# Designing a minibinder for a bacterial four helix bundle protein

The target is a four helix bundle protein from bacteria.

Target sequence: MEIDANDIYEKIIQAAEASFKEGWLAVKSYAPAEFRKMSVQLADVAQNVALYQADKNQGYSPKTAKILVKMQRTSCEAVLVAITQLTLITVQKALNAIMKVLRNAFGGVLAAVV

Starting binder: MSKRRKLTPEERAEALERLDIALELQAKSERLMEELAKEIREIFAGNASSALEQARDREKSIERAIKIVQERLQ

Backbone model:
Amino acid sequence: MEIDANDIYEKIIQAAEASFKEGWLAVKSYAPAEFRKMSVQLADVAQNVALYQADKNQGYSPKTAKILVKMQRTSCEAVLVAITQLTLITVQKALNAIMKVLRNAFGGVLAAVV
Amino acid sequence: MSKRRKLTPEERAEALERLDIALELQAKSERLMEELAKEIREIFAGNASSALEQARDREKSIERAIKIVQERLQ
């Protein structure tokens, strides 16, 4: 498994800029802190699922990973709604687009749980 | 804590709506934490620690978001 948190972060930022469009100005002052945490944590999720696929005594299952990814998304929705004037629907649509970019860019384990 | 300036009625209404949304997302996160706890019973303790740490960090982020909106309302 070769997914790096920095690669995830770069894809998240590129997708966020495209997906939030004019709303990106409201998001970008906070993006480094929260999206950096998300990228590190998604890399850890991918590593743990890969470990589990190789050895059931290691890591955790894709089912556990999917719960964690849902928590990543829920947290991001709450933060962005709190710190911007964007609607929840706008935030959700942008996060859907971001997750699609991650699935397409990082196949394998990450795509299975994102 | 009292804010630096009074919100207009429109600004207050929006902040209350955002607080409601954040509280609903917090409730969703708590349900996800309960699901995680059920899954963790089936994994080794070291593996559970990593998942729990990530989940708790995500809940802390929601708590900070709620605090931001609450402070605007004060």

All structures and outcomes here come from computer prediction, and none has been confirmed by experiment.

## Helix 1 and the loops

What do M1N, S29A and F44G do together in the starting binder?

Result: Predicted affinity rises, and this mutant becomes the template, the best design so far and the base for further substitutions. In helix 1, S29 only grazes target M71 and T74, whereas the nonpolar A29 packs against M71, a natural partner for a methyl group. G44 gives up the loop's phenylalanine contact with target N57, and position 1 has no steady contact in either form. Binder E39 gains contacts with target S61 and T64, while binder M33 and L36 lose theirs with target M71 and L68. No single substitution can be given the credit.

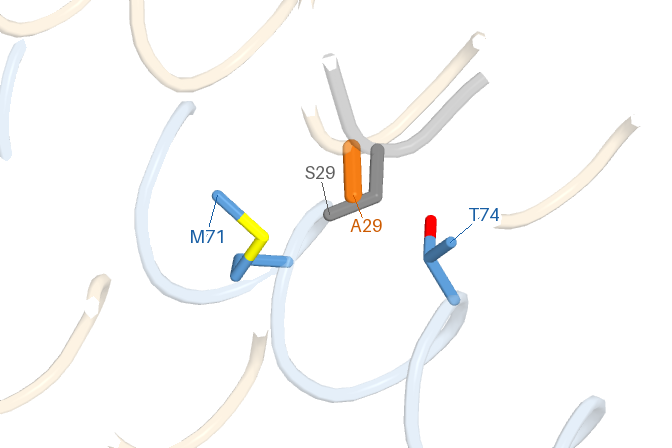
S29A beside target M71 and T74, with the old side chain in gray, the new one in orange and target residues in blue. Each close-up shows one of several predicted models, with close polar atoms joined by dashes; some don't hold up in repeat predictions, and the text doesn't count them.

What happens with E17F, in the binder's first helix?

Result: Predicted affinity holds level, so the template stays. E17 rests against target L88. A phenylalanine might seem a better match for leucine, but F17 makes no steady contact, suggesting that this one matters little.

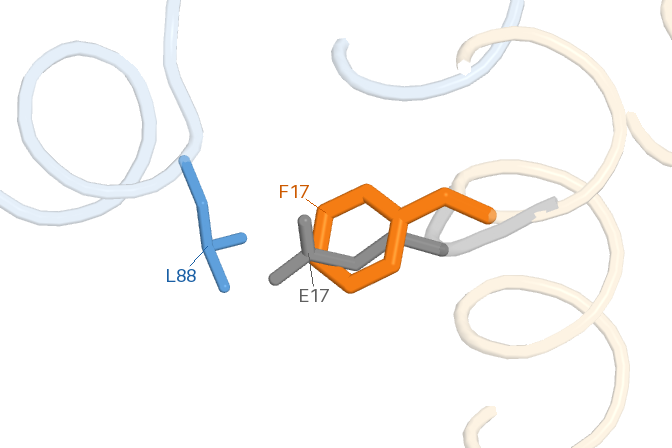
E17F with target L88.

How does E35G, further along helix 1, compare with the template?

Result: The score hardly moves, and E35 is retained. Glutamate and glycine both merely brush target I67, so removing the side chain takes little from the interface.

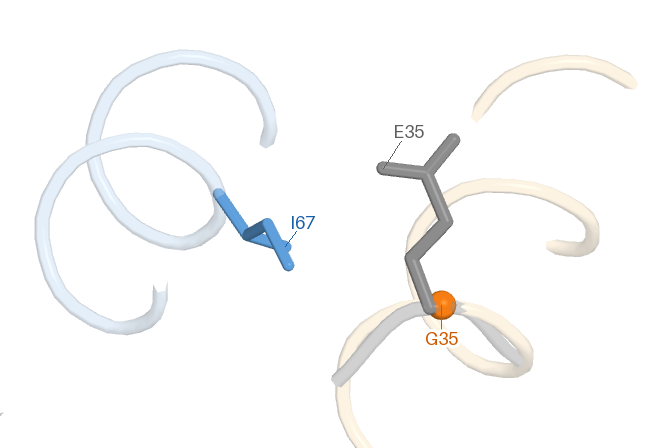
E35G with target I67.

## Around the turn between the helices

What is the effect of A51Y, early in the binder's second helix?

Result: This mutant is expected to be a much weaker binder and is discarded. A51 sits against target Y60, and the tyrosine reaches T64 and L68 as well. However, binder E39 loses its contacts with target S61 and T64, and binder N47 loses its backbone hydrogen bond with target G59. The likely explanation is that the ring is too large for this space and pushes the neighboring parts of the binder out of position.

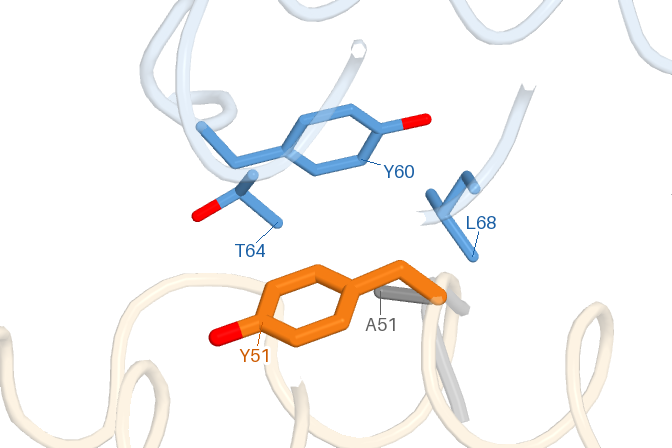
A51Y among target Y60, T64 and L68.

Does E39H, late in helix 1, change the prediction?

Result: The mutant is about even with the template, which is kept. Like the glutamate, histidine hydrogen-bonds to target S61 and packs against K63 and T64. Binder G46 also gains a backbone hydrogen bond with target N57. A negative charge at position 39 appears to be optional.

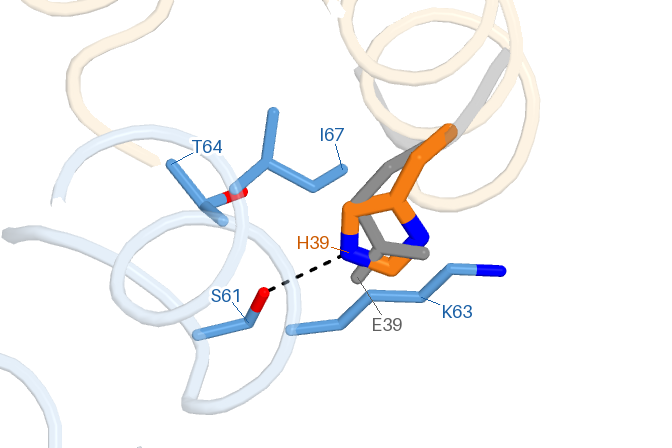
E39H with target S61, K63, T64 and I67.

What about E35A, one turn earlier in the same helix?

Result: Predicted affinity is essentially unchanged, and the substitution is dropped. Alanine skims target I67 just as glutamate does. It favors a helix far more than glycine, yet the two fare alike, consistent with a position on the margin of the interface.

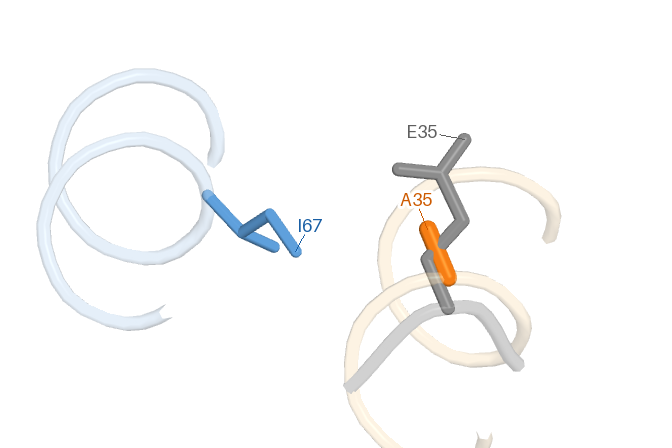
E35A next to target I67.

How does G46T fare in the binder's connecting loop?

Result: It ties with the template and is not adopted. G46 lies lightly against target N57, Q58 and G59, while threonine packs against the latter two. Binder N47 meanwhile loses its backbone hydrogen bond with target G59, so the gain and the loss may cancel.

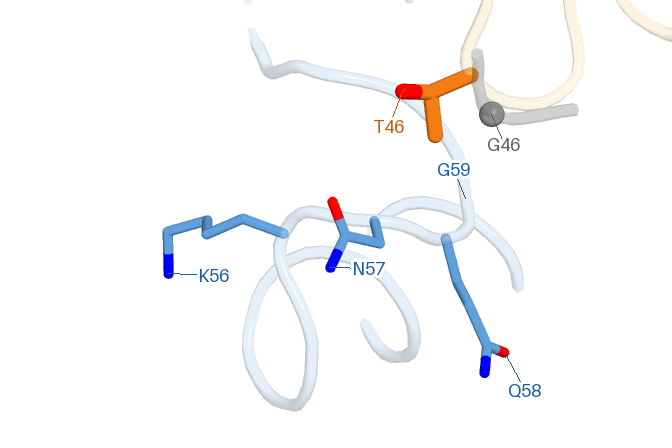
G46T beside target K56, N57, Q58 and G59.

## Across the two helices

What follows from combining M33W in helix 1, N47M in the loop and A65I in helix 2?

Result: The mutant is inferior by the score, and none of the three is kept. N47 hydrogen-bonds to target N48 and the G59 backbone and packs against G59 and Y60. Methionine, which lacks the polar amide, keeps only the packing on G59. W33 just reaches target M71, where M33 has no steady contact, and I65 trades the alanine's contact with target A78 for V79, A82 and I83. Binder S50 and R72 also lose hydrogen bonds to target Y60 and A82. Lost polar contacts may explain the drop, but the blame cannot be assigned to one substitution.

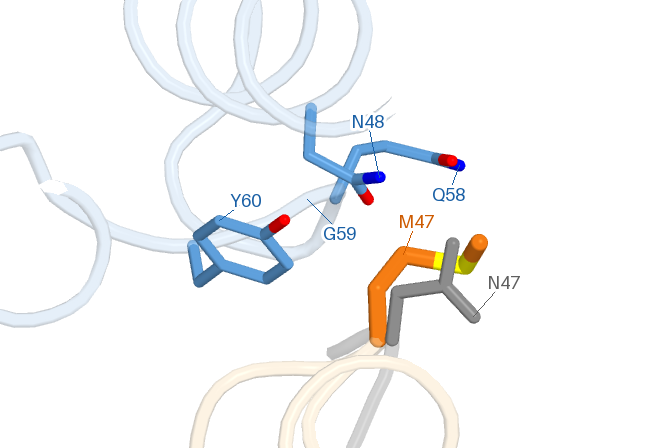
N47M with target N48, Q58, G59 and Y60.

How do E17D and E39K in helix 1 work alongside R58Y in helix 2?

Result: Predicted affinity stays about where it is, as does the template. R58 forms a salt bridge with target E34 and hydrogen bonds with Q41 and S75, but lies near the positive K37. Tyrosine gives up both the bridge and that repulsion, keeps a hydrogen bond to Q41, and packs broadly from Q41 and L68 to M71, Q72 and S75. D17 loses touch with target L88, and K39 leaves target S61, K63 and T64 for I67. Gains and losses may offset one another here.

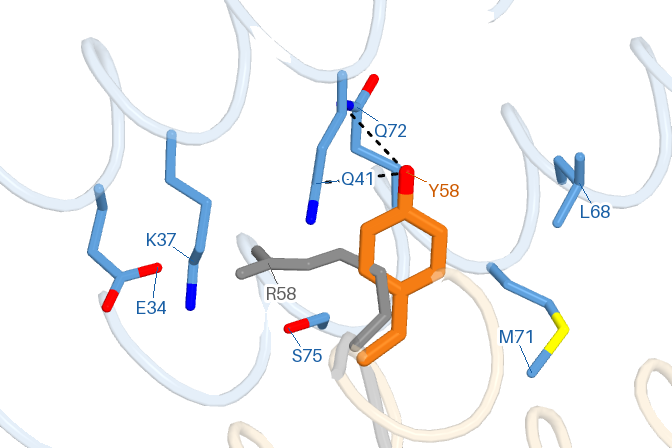
R58Y among target E34, K37, Q41, L68, M71, Q72 and S75.

What comes of L32I and E39G in helix 1, together with A55E in helix 2?

Result: Predicted affinity falls sharply, and the template is unchanged. L32 packs against target I67, K70 and M71, but the differently branched isoleucine misses I67. G39 loses all the glutamate's contacts. E55 presses a charged side chain against target L68 and M71, a nonpolar patch that A55 hardly reaches. Binder N47 and S50 also lose bonds to the target loop at G59 and Y60. Burying a charge is a plausible cause, though any of the three substitutions could contribute.

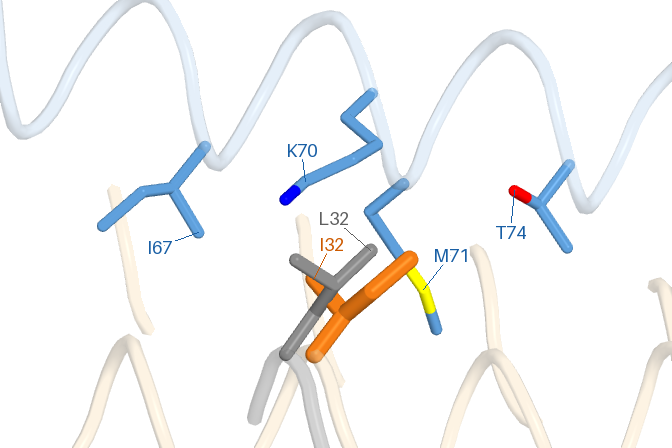
L32I with target I67, K70, M71 and T74.

How does the binder respond to E14Y in helix 1 plus A55T and V69I in helix 2?

Result: The score shows no real difference, so these are set aside. E14 only grazes target L86, and Y14 has no steady contact. I69 rests on target A82 as valine does. T55 packs against target M71, while binder L36 and Q54 lose their packing on target I67 and L68. At least in this combination, position 55 accepts a small, uncharged replacement.

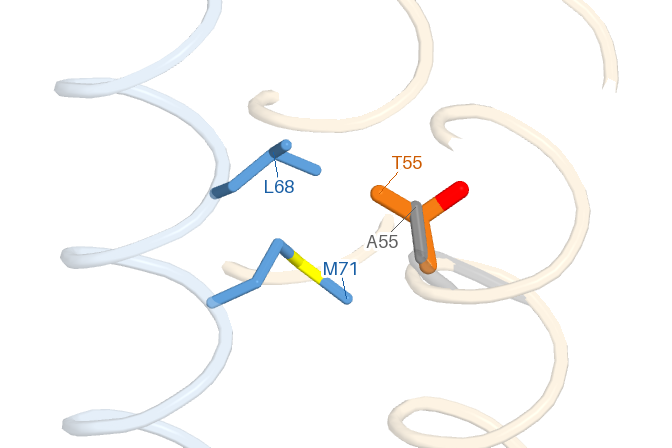
A55T beside target L68 and M71.

## The connecting loop and its approach

What does A45S do in the binder's loop?

Result: The mutant is expected to bind about as well as the template and is not carried forward. A45 brushes target N57, whereas serine hydrogen-bonds to the backbone of target G59. Such a bond may add little if it simply replaces one with water.

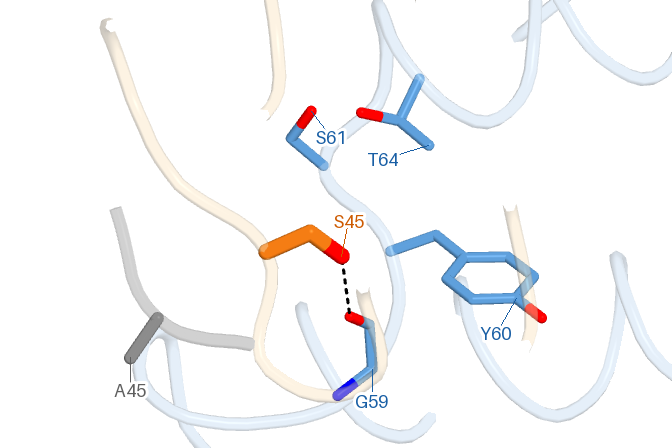
A45S near target G59, Y60, S61 and T64, with the old binder laid onto the new pose.

What happens when helix 1 carries L36E?

Result: Predicted affinity neither rises nor falls appreciably, and L36 remains. Leucine packs against target I67, and glutamate against both I67 and L68. Perhaps its carbon stem supplies the packing while its charged tip stays in water.

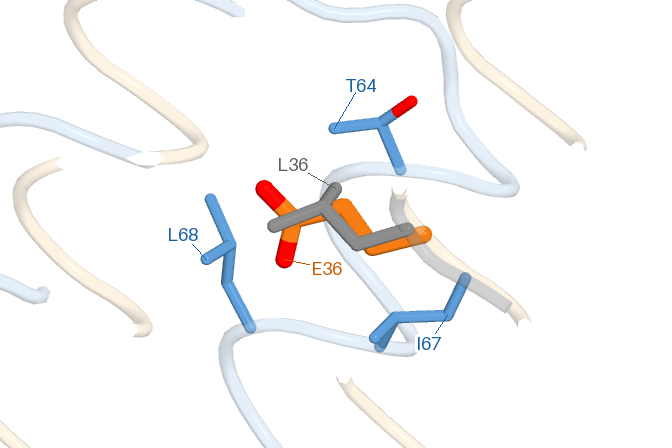
L36E with target T64, I67 and L68.

Does I43H, at the end of helix 1, make a difference?

Result: The two designs come out about equal, leaving the template in place. Neither isoleucine nor histidine has a steady contact with the target, which fits the lack of effect.

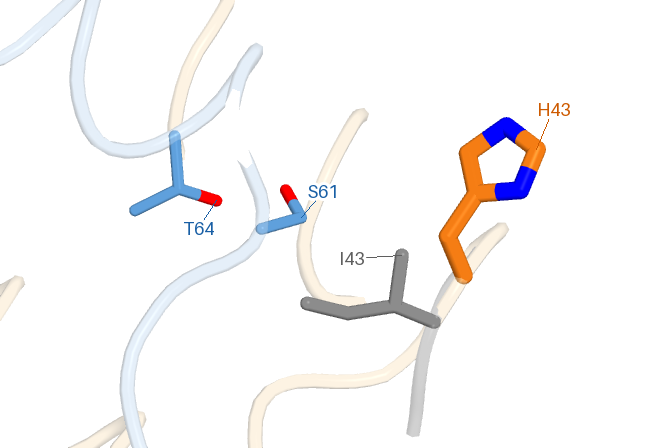
I43H near target S61 and T64.

## Along the helical faces

How does E17L perform in helix 1?

Result: It is on a par with the template and is not kept. Leucine packs against target L88, as glutamate does. Even this nonpolar pairing brings no benefit, and with phenylalanine also neutral, position 17 seems to have little influence.

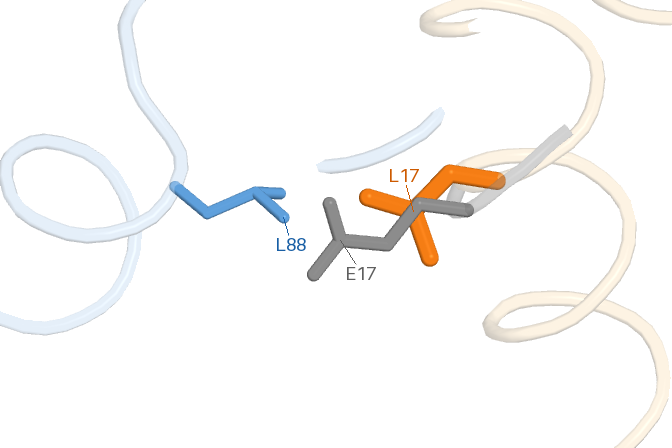
E17L next to target L88.

What is the joint effect of Q54M, R64N and V69G in helix 2?

Result: Predicted affinity is much the same, and the template carries on. Q54 hydrogen-bonds to target Q72 and the Q41 backbone. Methionine cannot make these bonds but extends the packing from target Q41 and L68 to D44 and V45. N64 sheds both the arginine's salt bridge with target E34 and its closeness to the like-charged K37, and G69 loses contact with target A82. The added packing may make up for these losses, or the lost contacts may be minor.

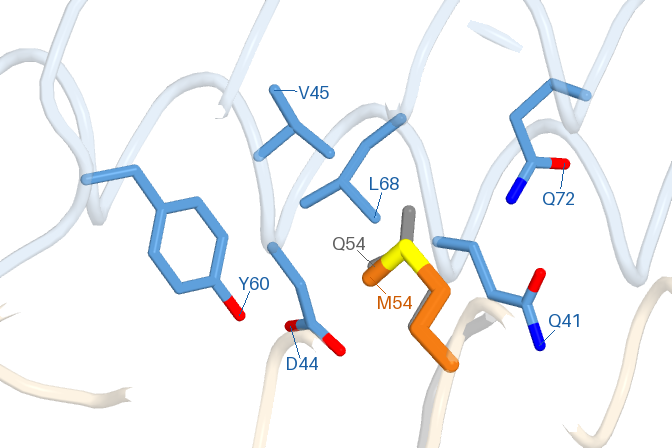
Q54M among target Q41, D44, V45, Y60, L68 and Q72.

What do E39D in helix 1, A45V in the loop and D57P in helix 2 do as a set?

Result: This mutant is expected to be a weaker binder and is left behind. The shorter D39 loses the hydrogen bond to target S61 but gains one to T64 and a salt bridge with K63. V45 has no steady contact, where alanine grazes target N57. P57 removes the aspartate's salt bridge with target K37 and hydrogen bond to Q41, and proline also tends to distort a helix. That makes D57P the likeliest cause, although it is not tested alone.

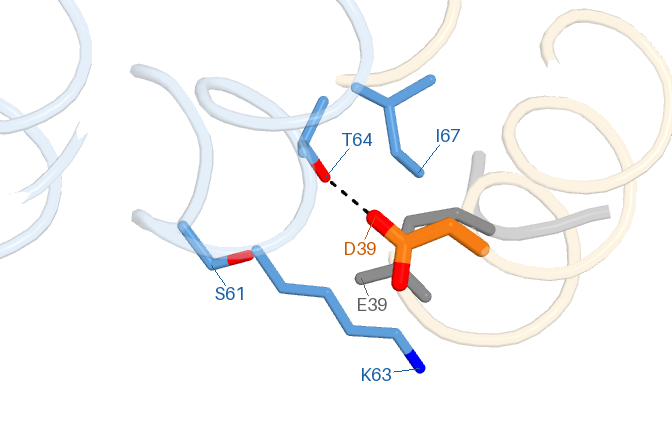
E39D with target S61, K63, T64 and I67.

What does S61D do in the middle of the binder's second helix?

Result: The mutant is superior by the score and becomes the template. The serine hydrogen-bonds to target E34 and S75. Aspartate replaces those bonds with a salt bridge to target K37, which binder D57 also engages. Binder Q54 gains a hydrogen bond to target D44, and binder R58 now packs against target Q41. A second acid probably suits K37, which has binder R58 and R64 close by, enough to outweigh the nearby negative charge of target E34.

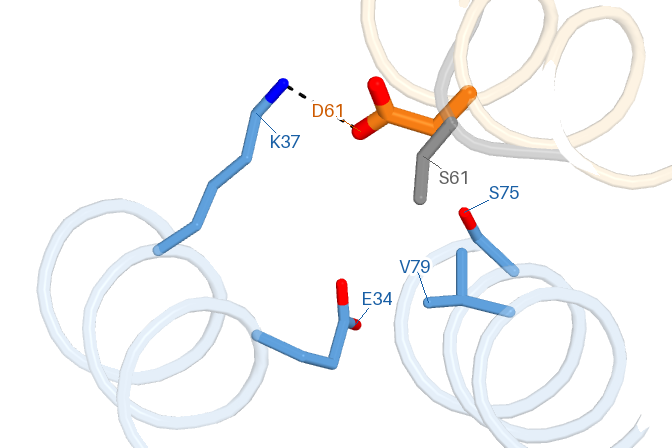
S61D with target E34, K37, S75 and V79.

## The design and what the target favors

The best design overall carries M1N, S29A, F44G and S61D. It is expected to be a much stronger binder than the starting design, and its interface is predicted with confidence.

Final binder: NSKRRKLTPEERAEALERLDIALELQAKAERLMEELAKEIREIGAGNASSALEQARDREKDIERAIKIVQERLQ

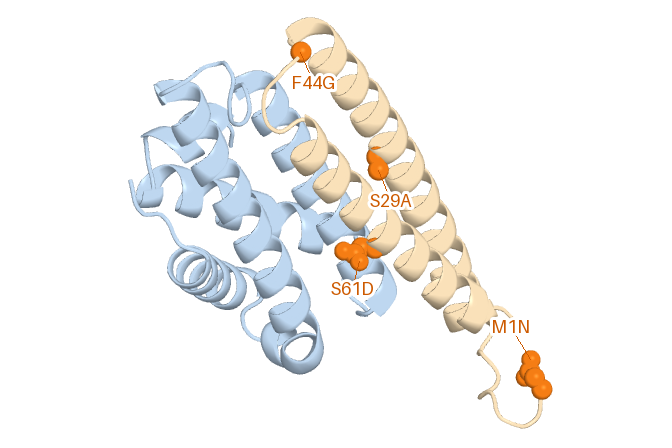
The whole final complex, with the target in pale blue, the binder in pale orange and side chains that differ from the start as orange spheres.

The predictions favor a largely nonpolar binder face along the target helix running from I67 to A82, supplied by L25, A29, L32, A55, I62 and A65. At one end, binder R18 hydrogen-bonds to the backbone of target V81, T84, Q85 and L86. R18, L25 and I62 are never varied, so their importance is inferred from contacts alone.

Beside that face, the predictions favor acids at binder positions 57 and 61, paired with target K37, and S61D is the only gain traced to a single substitution. Long side chains at binder positions 54 and 58 cover target Q41 and its neighbors, with some freedom in their chemistry. Near target G59 and Y60, the favored arrangement is a small residue at binder position 51, with polar N47 and S50 providing hydrogen bonds.

The clearest thing to avoid is a bulky ring at position 51. Proline at 57, a charge at 55 and a nonpolar residue at 47 are also suspect, though each appears only alongside other changes. The single substitutions at binder positions 17, 35, 36, 39, 43, 45 and 46 leave predicted affinity about the same, so an extra contact at these edges offers little by itself.